The target is thiamine biosynthesis protein ThiS from the PVC group.

Target sequence: MKVILNGEPLDLALNVTVNDVLEKIGAANKTVATVVNEELVRSNDRANRRLQEGDRIEILNFAGGG

Starting antibody Fv, numbered sequentially along each chain: VH: QVQLQQSGPGLVKPSQTLSLTCAISGDSVSTTGTIWNWIRQSPSRGLEWLGRILLKPEPLNDYALSVKSRITINPDTSKNQFSLQLNSVTPEDTAVYYCARGTVKRNTAFDIWGQGTLVTVSS VL: DIQMTQSPSSLSASVGDRVTITCRASQTVTSYLAWYQQKPGKAPKLLIYAASTLQSGVPSRFSGSGSGTDFTLTISSLQPEDFATYYCQQYSTYGTFGQGTKVEIK

Folding the sequences together gives this model.
């Protein structure tokens, strides 16, 4: 399936979650806010938030927080 | 209609702490997906983003590297405000300081700005 | 750190002219690019976000284009009230601003 990640197209396998995308891009250990279709997804919900064809995902990096 | 009203002293002595407050009307500091920013502007460095906080769905903050060791941004939900504290100021911290709102719906660009506060750091 | 380079630093133009201002990022910011207008003594005002999306209430003579590293703000027909300084800002990482472009009306 195809999604838009931070404004760029990305091909994903089926049944991929928000957590899976974070692992794929190397952001699983980073302090981020995650947005799917203009809605923030809590960190506790990321493992259960499945993506669909055409979803828009934005990863907001809060790298300076630490 | 959302408005940001800034307050705080315009003169701060070197080595002291700069403290500013941004009062919010027409929105809440704790609105989900709303990010609250501080920016400053000086003739020598232009516009500089300083940091931001997000309260909901979970608290996050982010500070510019140039000030990270000296800056704190805090919400005050009871007063519907957020604040800037910048420690150990020098004359290089003289600038007009702005608070600004960004939302995830506006791709986090700063759509509402406070009026600006000139802070002069001088003995 | 992502550095933003605007050009030109200033320009003079006549009412009715088409004006273009460019902004280059030192690395890709995808479409996380905003344009602001600032008049003397005032806070910046958001014109364009997400590289090309016009903010509500902004006249349609303003437009933005580009993605990645190269971005353009266009004023299709310059008006007297467009005398101002214009800033680009990337907000992909930390949120850095360009140095500004001053537009003067002849």
């Amino acid at each position: 399936m195809k999604v838009i990640l931070n404004g760029e197209p990305l091909d994903l396998a089926l049944n991929v979650t928000v957590n899976d995308v974070l692992e794929k891009i190397g952001a699983a250990n980073k302090t981020v806010a995650t947005v799917v279709n203009e809605e923030l997804v809590r960190s506790n919900d990321r493992a259960n938030r499945r993506l669909q064809e055409g979803d828009r995902i934005e990863i907001l990096n809060f790298a300076g927080g630490g | 209609q959302v408005q940001l009203q800034q307050s705080g002293p315009g003169l701060v002595k070197p080595s002291q702490t700069l403290s500013l407050t941004c009062a919010i009307s027409g929105d809440s500091v704790s609105t989900t997906g709303t990010i609250w920013n501080w920016i400053r502007q000086s003739p020598s460095r232009g516009l500089e983003w300083l940091g931001r906080i997000l309260l909901k769905p979970e608290p996050l903050n982010d500070y510019a590297l140039s000030v990270k060791s000296r800056i704190t941004i805090n919400p005050d939900t009871s007063k519907n405000q957020f604040s800037l504290q910048l420690n150990s100021v020098t004359p290089e911290d003289t600038a007009v300081y702005y608070c600004a709102r960004g939302t995830v719906k506006r791709n986090t660009a700063f759509d509402i700005w406070g009026q600006g506060t000139l802070v002069t750091v001088s003995s | 750190d992502i550095q933003m380079t605007q050009s030109p630093s200033s320009l003079s133009a006549s009412v009715g002219d088409r004006v273009t201002i460019t902004c280059r990022a030192s690395q890709t910011v995808t479409s996380y690019l905003a344009w602001y207008q600032q008049k003397p003594g005032k806070a910046p005002k958001l014109l364009i976000y997400a590289a090309s999306t016009l903010q509500s209430g902004v006249p349609s003579r303003f437009s933005g284009s580009g993605s990645g590293t190269d971005f353009t703000l266009t004023i299709s027909s310059l008006q007297p009230e467009d005398f101002a300084t214009y800033y680009c800002q990337q907000y992909s990482t930390y949120g850095t601003f360009g140095q500004g472009t001053k537009v003067e009306i002849k």

All structures and binding outcomes below are computed predictions, not measurements.

## Design 1

Against the target, the VH p.Glu58Asn/VL p.Thr30Val form is predicted to perform worse than the starting Fv, which remains the running best. Originally, VH Glu58 hydrogen-bonds to ThiS Ser43, and VL Thr30 to the backbone of ThiS Asn6. The variant cannot be placed reliably, so loss of these bonds is only a possible cause.

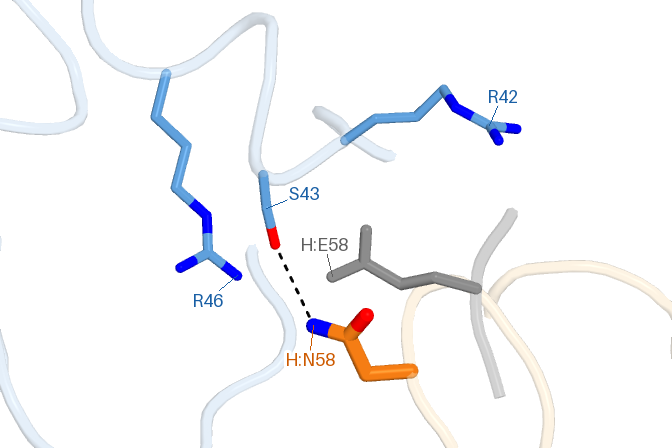
VH p.Glu58Asn near ThiS Arg42, Ser43 and Arg46, with the old side chain gray, the new one orange and target residues blue. In every panel, a dashed line is a polar contact in that particular model; the text counts only contacts that most of the models share.

## Design 2

The predicted effect of VH p.Glu58Phe/VH p.Val104Ile/VL p.Tyr32Ser is reduced target engagement, and the mutations are dropped. Beforehand, VH Val104 rests on ThiS Val35 and Leu40, while VL Tyr32 contacts and hydrogen-bonds to ThiS Asn6 and Glu58. Serine may be too short to substitute, but no dependable complex is available to check.

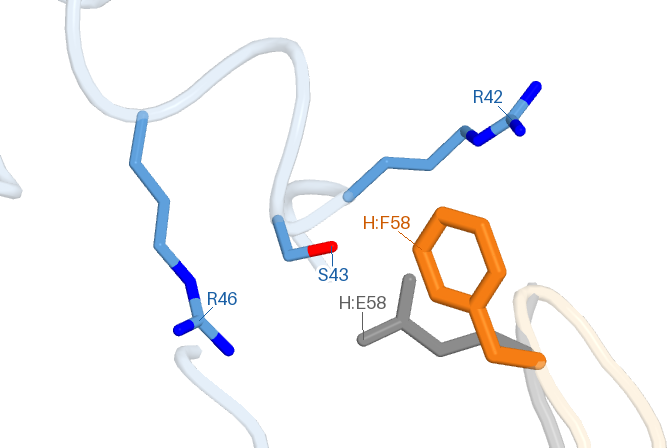
VH p.Glu58Phe, overlaid on the earlier pose, near ThiS Arg42, Ser43 and Arg46.

## Design 3

With VH p.Thr32Ala/p.Lys56Asp applied, predicted binding is greatly enhanced, giving a new running best. VH Lys56 only grazes ThiS Leu40, whereas aspartate lies against target Arg42, hydrogen-bonds to the Ser43 backbone and forms a salt bridge with Arg46. Matching this basic patch plausibly outweighs the lost bonds between VH Glu58 and ThiS Ser43. VH Ala32 stays peripheral, although its contribution is not isolated.

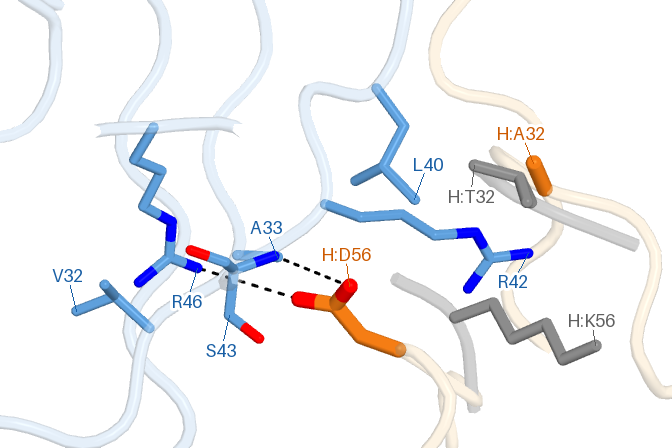
VH p.Thr32Ala/p.Lys56Asp near ThiS Leu40, Arg42, Ser43 and Arg46, with the old binder overlaid on the new pose.

## Design 4

The VH p.Pro59Phe/VL p.Tyr32His form is predicted to perform far worse than the running best and is discarded. VH Phe59 reaches ThiS Ala33 and Phe62, where proline makes no lasting contact, while VH Leu54 loses target Ala33. VL His32 hydrogen-bonds to the tyrosine's partners, ThiS Asn6 and Glu58, and meets Leu60. These contacts do not explain so large a decline.

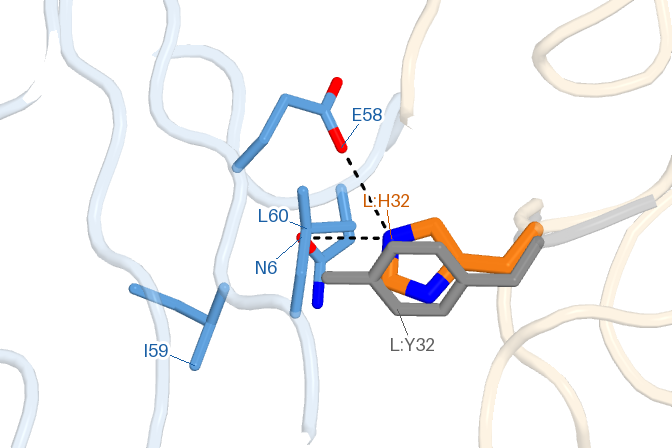
VL p.Tyr32His near ThiS Asn6, Glu58 and Leu60, with the old binder overlaid on the new pose.

## Design 5

The computed effect of VH p.Asp56Gly/p.Leu60Ile/p.Val104Thr is sharply reduced engagement, and the running best stands. No reliable complex emerges. Glycine cannot keep the salt bridge to ThiS Arg46, a likely cost, and branching at VH Ile60 might disturb the leucine's fit against target Ala33 and Phe62.

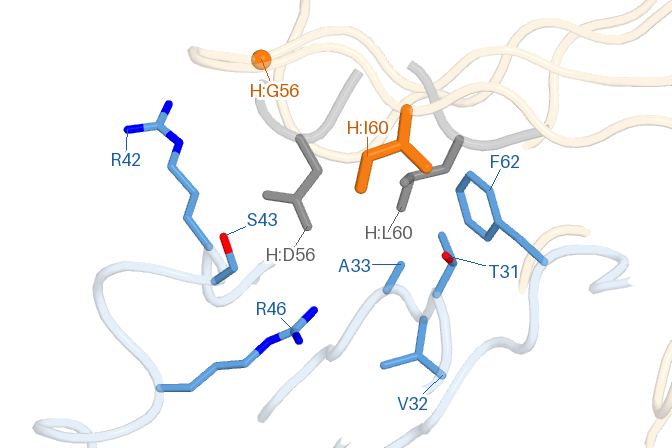
VH p.Asp56Gly/p.Leu60Ile near ThiS Ala33, Ser43, Arg46 and Phe62.

## Design 6

With VH p.Val104Ile/VL p.Thr30His/VL p.Tyr32Thr applied, binding is expected to weaken, and none is kept. VH Ile104 retains ThiS Val35 and Glu38, trading Glu39 for Leu40. Neither new VL residue holds a contact, so losing the tyrosine's hold on ThiS Asn6 and Glu58 is the likelier cause.

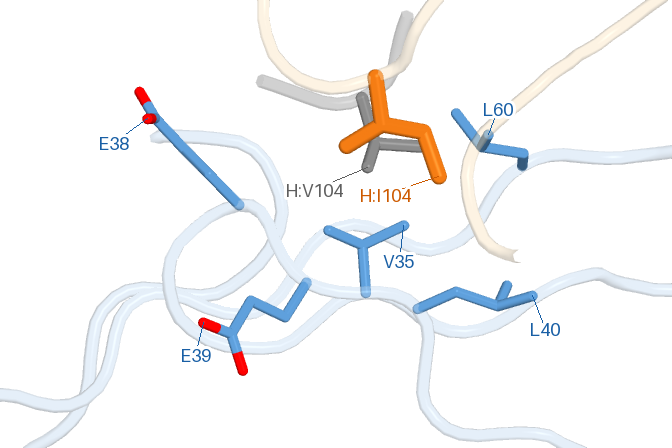
VH p.Val104Ile near ThiS Val35, Glu38, Glu39 and Leu40.

## Design 7

The VH p.Pro59Phe/VH p.Asn61Tyr/VL p.Tyr32His form is predicted to outperform the running best and replaces it. VH Asn61 pairs backbone to backbone with ThiS Gly64 and Gly65; tyrosine shifts that pairing to Ala63 and Gly64 and lies along all three residues. VH Phe59 adds a backbone bond to ThiS Gly66, and VL His32 bonds to ThiS Glu58. Only VH Tyr61 distinguishes this from design 4, so it accounts for the rescue, perhaps by organizing the target's tail.

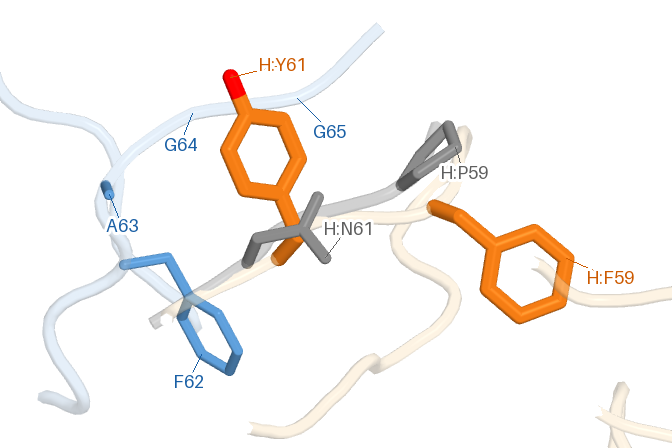
VH p.Pro59Phe/p.Asn61Tyr near ThiS Phe62 through Gly65.

## Design 8

The modelled effect of VH p.Val104Thr/VL p.Ser92Phe/VL p.Thr93Asn is improved engagement, and all three are carried forward. Similar in shape to valine but polar, VH Thr104 keeps ThiS Val35 and adds a hydrogen bond to the target's Glu38 backbone. Neighbouring VH Lys105 gains a salt bridge with ThiS Glu39. VL Phe92 merely brushes ThiS Asn6 and VL Asn93 has no lasting partner, suggesting that the VH mutation matters most.

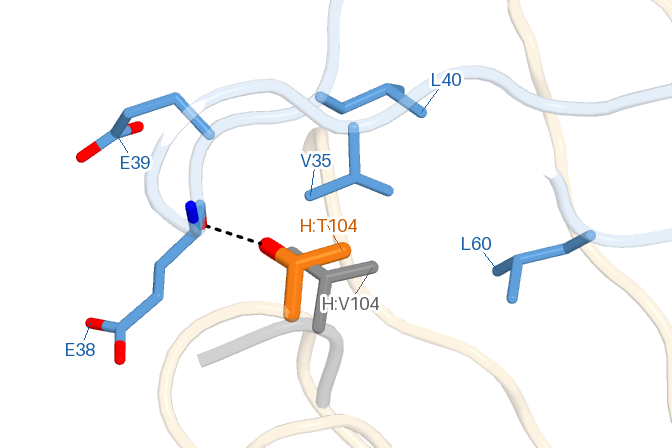
VH p.Val104Thr near ThiS Val35, Glu38 and Glu39.

## Design 9

With VH p.Asp56Arg/VH p.Lys105Arg/VL p.Phe92Leu applied, predicted binding falls steeply, and design 8 stays the running best. Two salt bridges disappear, from VH Asp56 to ThiS Arg46 and from VH Lys105 to ThiS Glu39. Both arginines only skim the target, and its basic patch probably repels VH Arg56. VL position 92 remains marginal.

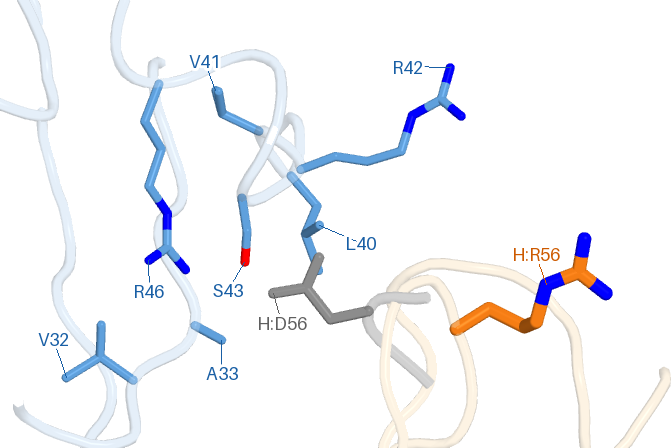
VH p.Asp56Arg near ThiS Leu40, Arg42, Ser43 and Arg46.

## Design 10

The VH p.Ser30Asn/VH p.Arg52Lys/VL p.His32Tyr form is expected to perform worse than the running best and is set aside. VH Lys52 keeps ThiS Phe62 but lacks arginine's bond to the target's Asn61 backbone. VL Tyr32 here lacks histidine's bond to ThiS Glu58, and the VH Asp56 salt bridge also goes. These polar losses may add up.

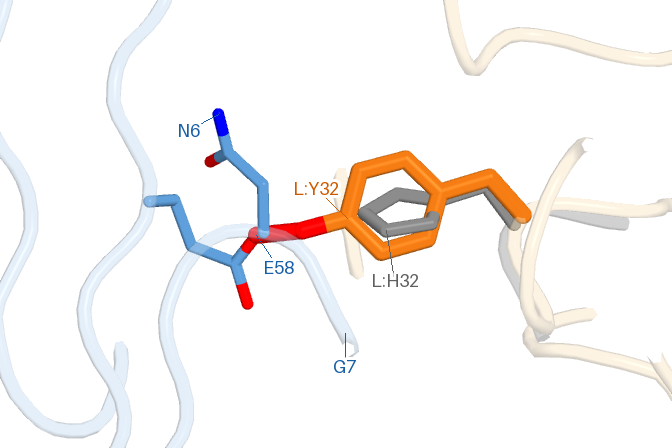
VL p.His32Tyr near ThiS Asn6, Gly7 and Glu58.

## Design 11

The predicted effect of VH p.Gly33Asn/VL p.Thr30Ala is reduced engagement, so neither is retained. Unlike glycine, VH Asn33 hydrogen-bonds to ThiS Glu39 and the Leu40 backbone, but VL Ala30 gives up threonine's contact with ThiS Gly7 and Glu8. That loss, or reduced loop flexibility, may outweigh the new bonds.

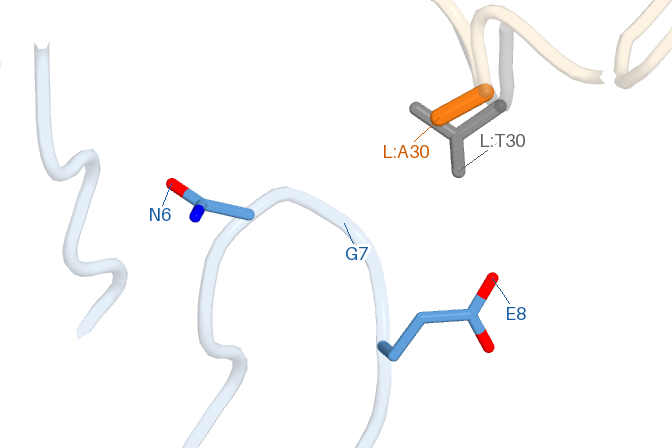
VL p.Thr30Ala near ThiS Asn6, Gly7 and Glu8.

## Design 12

With VH p.Ser30Phe/p.Ala32Gly/p.Gly33Pro applied, computed binding is reduced, leaving the running best unchanged. Before and after, these positions at most graze ThiS Leu40 or Arg42. VH Tyr61 loses its packing against ThiS Ala63, hinting at an indirect effect that the local contacts do not explain.

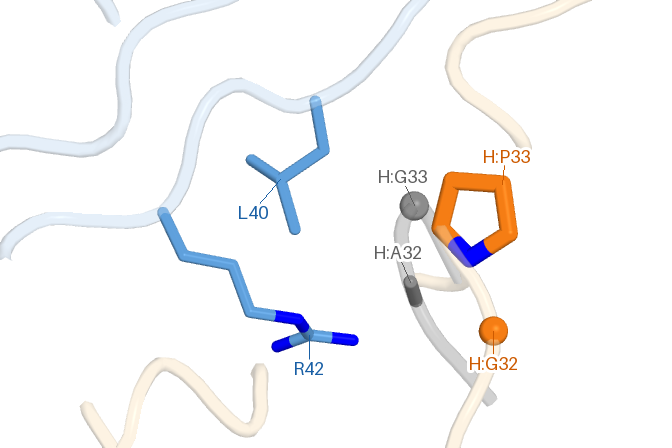
VH p.Ala32Gly/p.Gly33Pro near ThiS Leu40 and Arg42.

## Design 13

The VH p.Leu54Ile/p.Asp56Tyr form is predicted to fare worse than the running best and is dropped. VH Ile54 preserves contact with ThiS Phe62. VH Tyr56 spreads over target Ala33, Leu40 through Ser43, and Arg46, adding hydrogen bonds but forfeiting the salt bridge. Charge pairing appears more valuable here than broad coverage, though the isoleucine may also carry a cost.

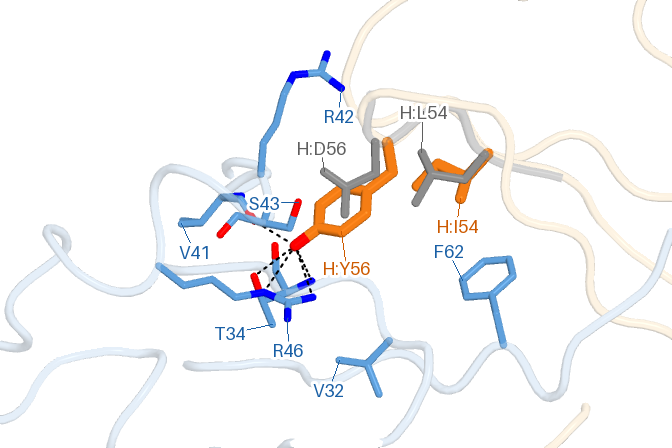
VH p.Leu54Ile/p.Asp56Tyr near ThiS Thr34, Arg42, Ser43, Arg46 and Phe62.

## Design 14

The modelled effect of VH p.Tyr61Asn/p.Thr108Gly is much poorer engagement, and neither is kept. The mutations remove the ring lying along ThiS Ala63 through Gly65 and the side chain touching target Leu60. No trustworthy placement results, but the decline echoes design 4, which also combines VH Phe59 with VH Asn61.

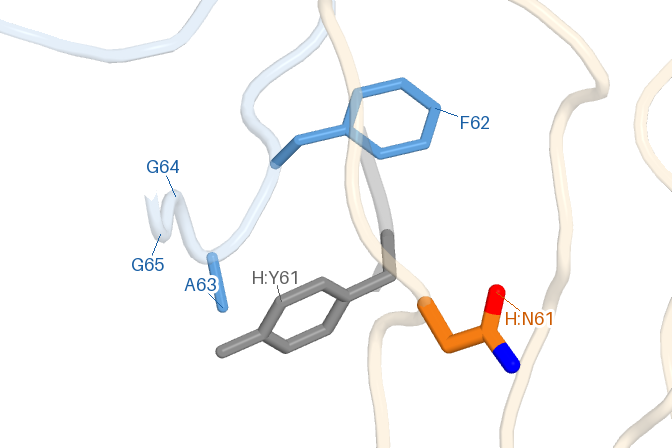
VH p.Tyr61Asn near ThiS Phe62 through Gly65.

## Design 15

With VH p.Leu55Tyr/p.Tyr61Gly applied, predicted binding is roughly maintained, and the running best stands. VH Gly61 only brushes the target's tail, and VH Phe59 loses its bond to ThiS Gly66. VH Tyr55 now grazes ThiS Leu40 and VH Leu54 regains ThiS Ala33, which may compensate. VH Tyr61 thus seems dispensable in some settings.

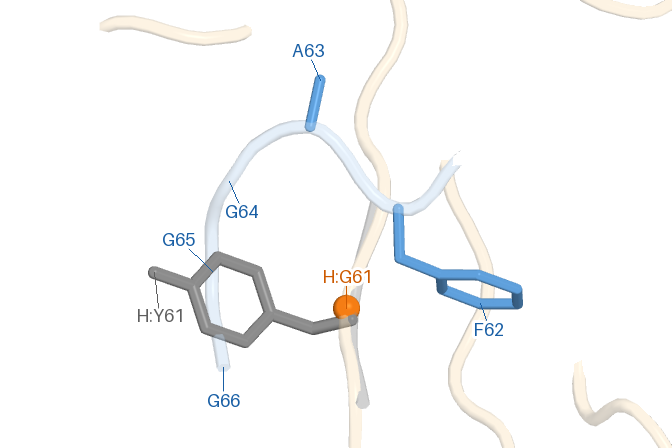
VH p.Tyr61Gly near ThiS Phe62 through Gly66.

## Design 16

The VH p.Pro57Gln/VH p.Lys105His/VL p.Thr30Leu form is predicted to perform on a par with the running best and is not adopted. VH Gln57 exchanges proline's contact with ThiS Arg42 for a hydrogen bond to Asn44. VH His105 meets ThiS Glu39 without the salt bridge, and VL Leu30 sits more loosely than threonine on ThiS Gly7 and Glu8. Gains and losses apparently cancel.

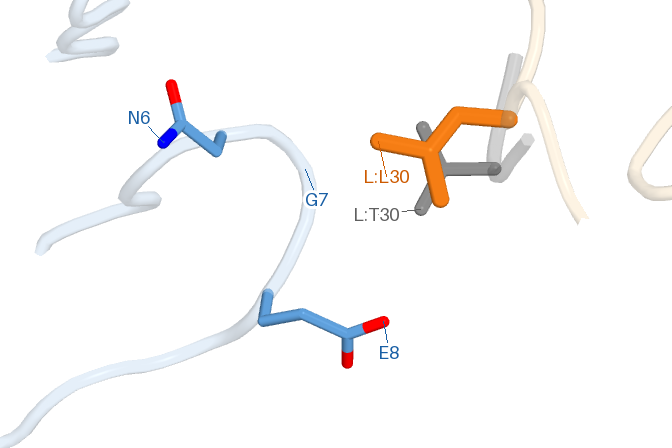
VL p.Thr30Leu near ThiS Asn6, Gly7 and Glu8.

## Design 17

The computed effect of VH p.Ile35Ser/p.Tyr61Asp/p.Thr104Asn is greatly reduced engagement, and all are discarded. In the running best, VH Ile35 grazes ThiS Leu60, VH Tyr61 lines the tail, and VH Thr104 fits against ThiS Val35 and Glu38. The more polar replacements may sacrifice packing, but the complex is too uncertain to assign a cause.

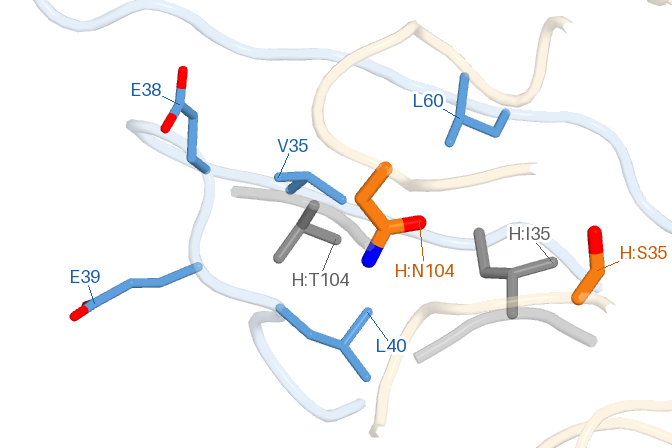
VH p.Ile35Ser/p.Thr104Asn near ThiS Val35, Glu38 and Leu60.

## Resulting Fv and target preferences

Design 8 is the overall best and is predicted to bind far better than the start, with a confidently modelled interface. It carries VH p.Thr32Ala/p.Lys56Asp/p.Pro59Phe/p.Asn61Tyr/p.Val104Thr and VL p.Tyr32His/p.Ser92Phe/p.Thr93Asn.

Final sequence: VH: QVQLQQSGPGLVKPSQTLSLTCAISGDSVSTAGTIWNWIRQSPSRGLEWLGRILLDPEFLYDYALSVKSRITINPDTSKNQFSLQLNSVTPEDTAVYYCARGTTKRNTAFDIWGQGTLVTVSS VL: DIQMTQSPSSLSASVGDRVTITCRASQTVTSHLAWYQQKPGKAPKLLIYAASTLQSGVPSRFSGSGSGTDFTLTISSLQPEDFATYYCQQYFNYGTFGQGTKVEIK

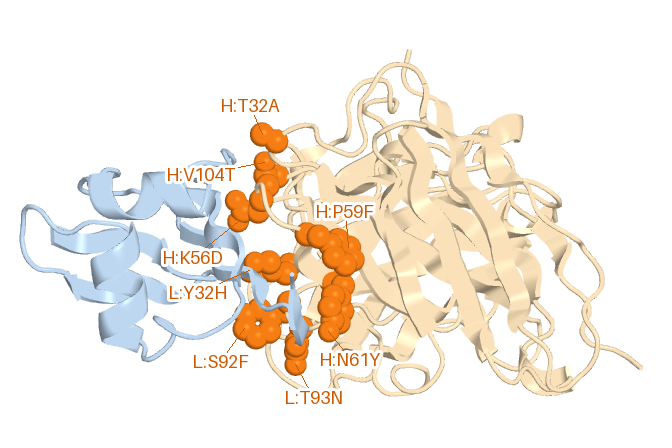
The whole final complex, with ThiS pale blue, the Fv pale orange and side chains that differ from the start as orange spheres.

Because mutations come in groups, most preferences are inferred. The predictions favor complementary charges at two sites: VH Asp56 against ThiS Arg46 and, less strictly, VH Lys105 against ThiS Glu39. ThiS Phe62 is surrounded by VH Arg52, Leu54, Leu60 and Asp62, with the arginine also bonding to the target backbone. The glycine-rich target tail pairs with the backbone of VH Phe59 and Tyr61. Compact threonines suit VH 104, VH 108 and VL 30, and a hydrogen-bonding ring at VL 32 suits ThiS Asn6 and Glu58.

The predictions disfavor basic or neutral residues at VH 56, small side chains at VL 32, and asparagine or aspartate at VH 61 alongside VH Phe59. They also give little reward for extra contacts gained at the expense of established ones.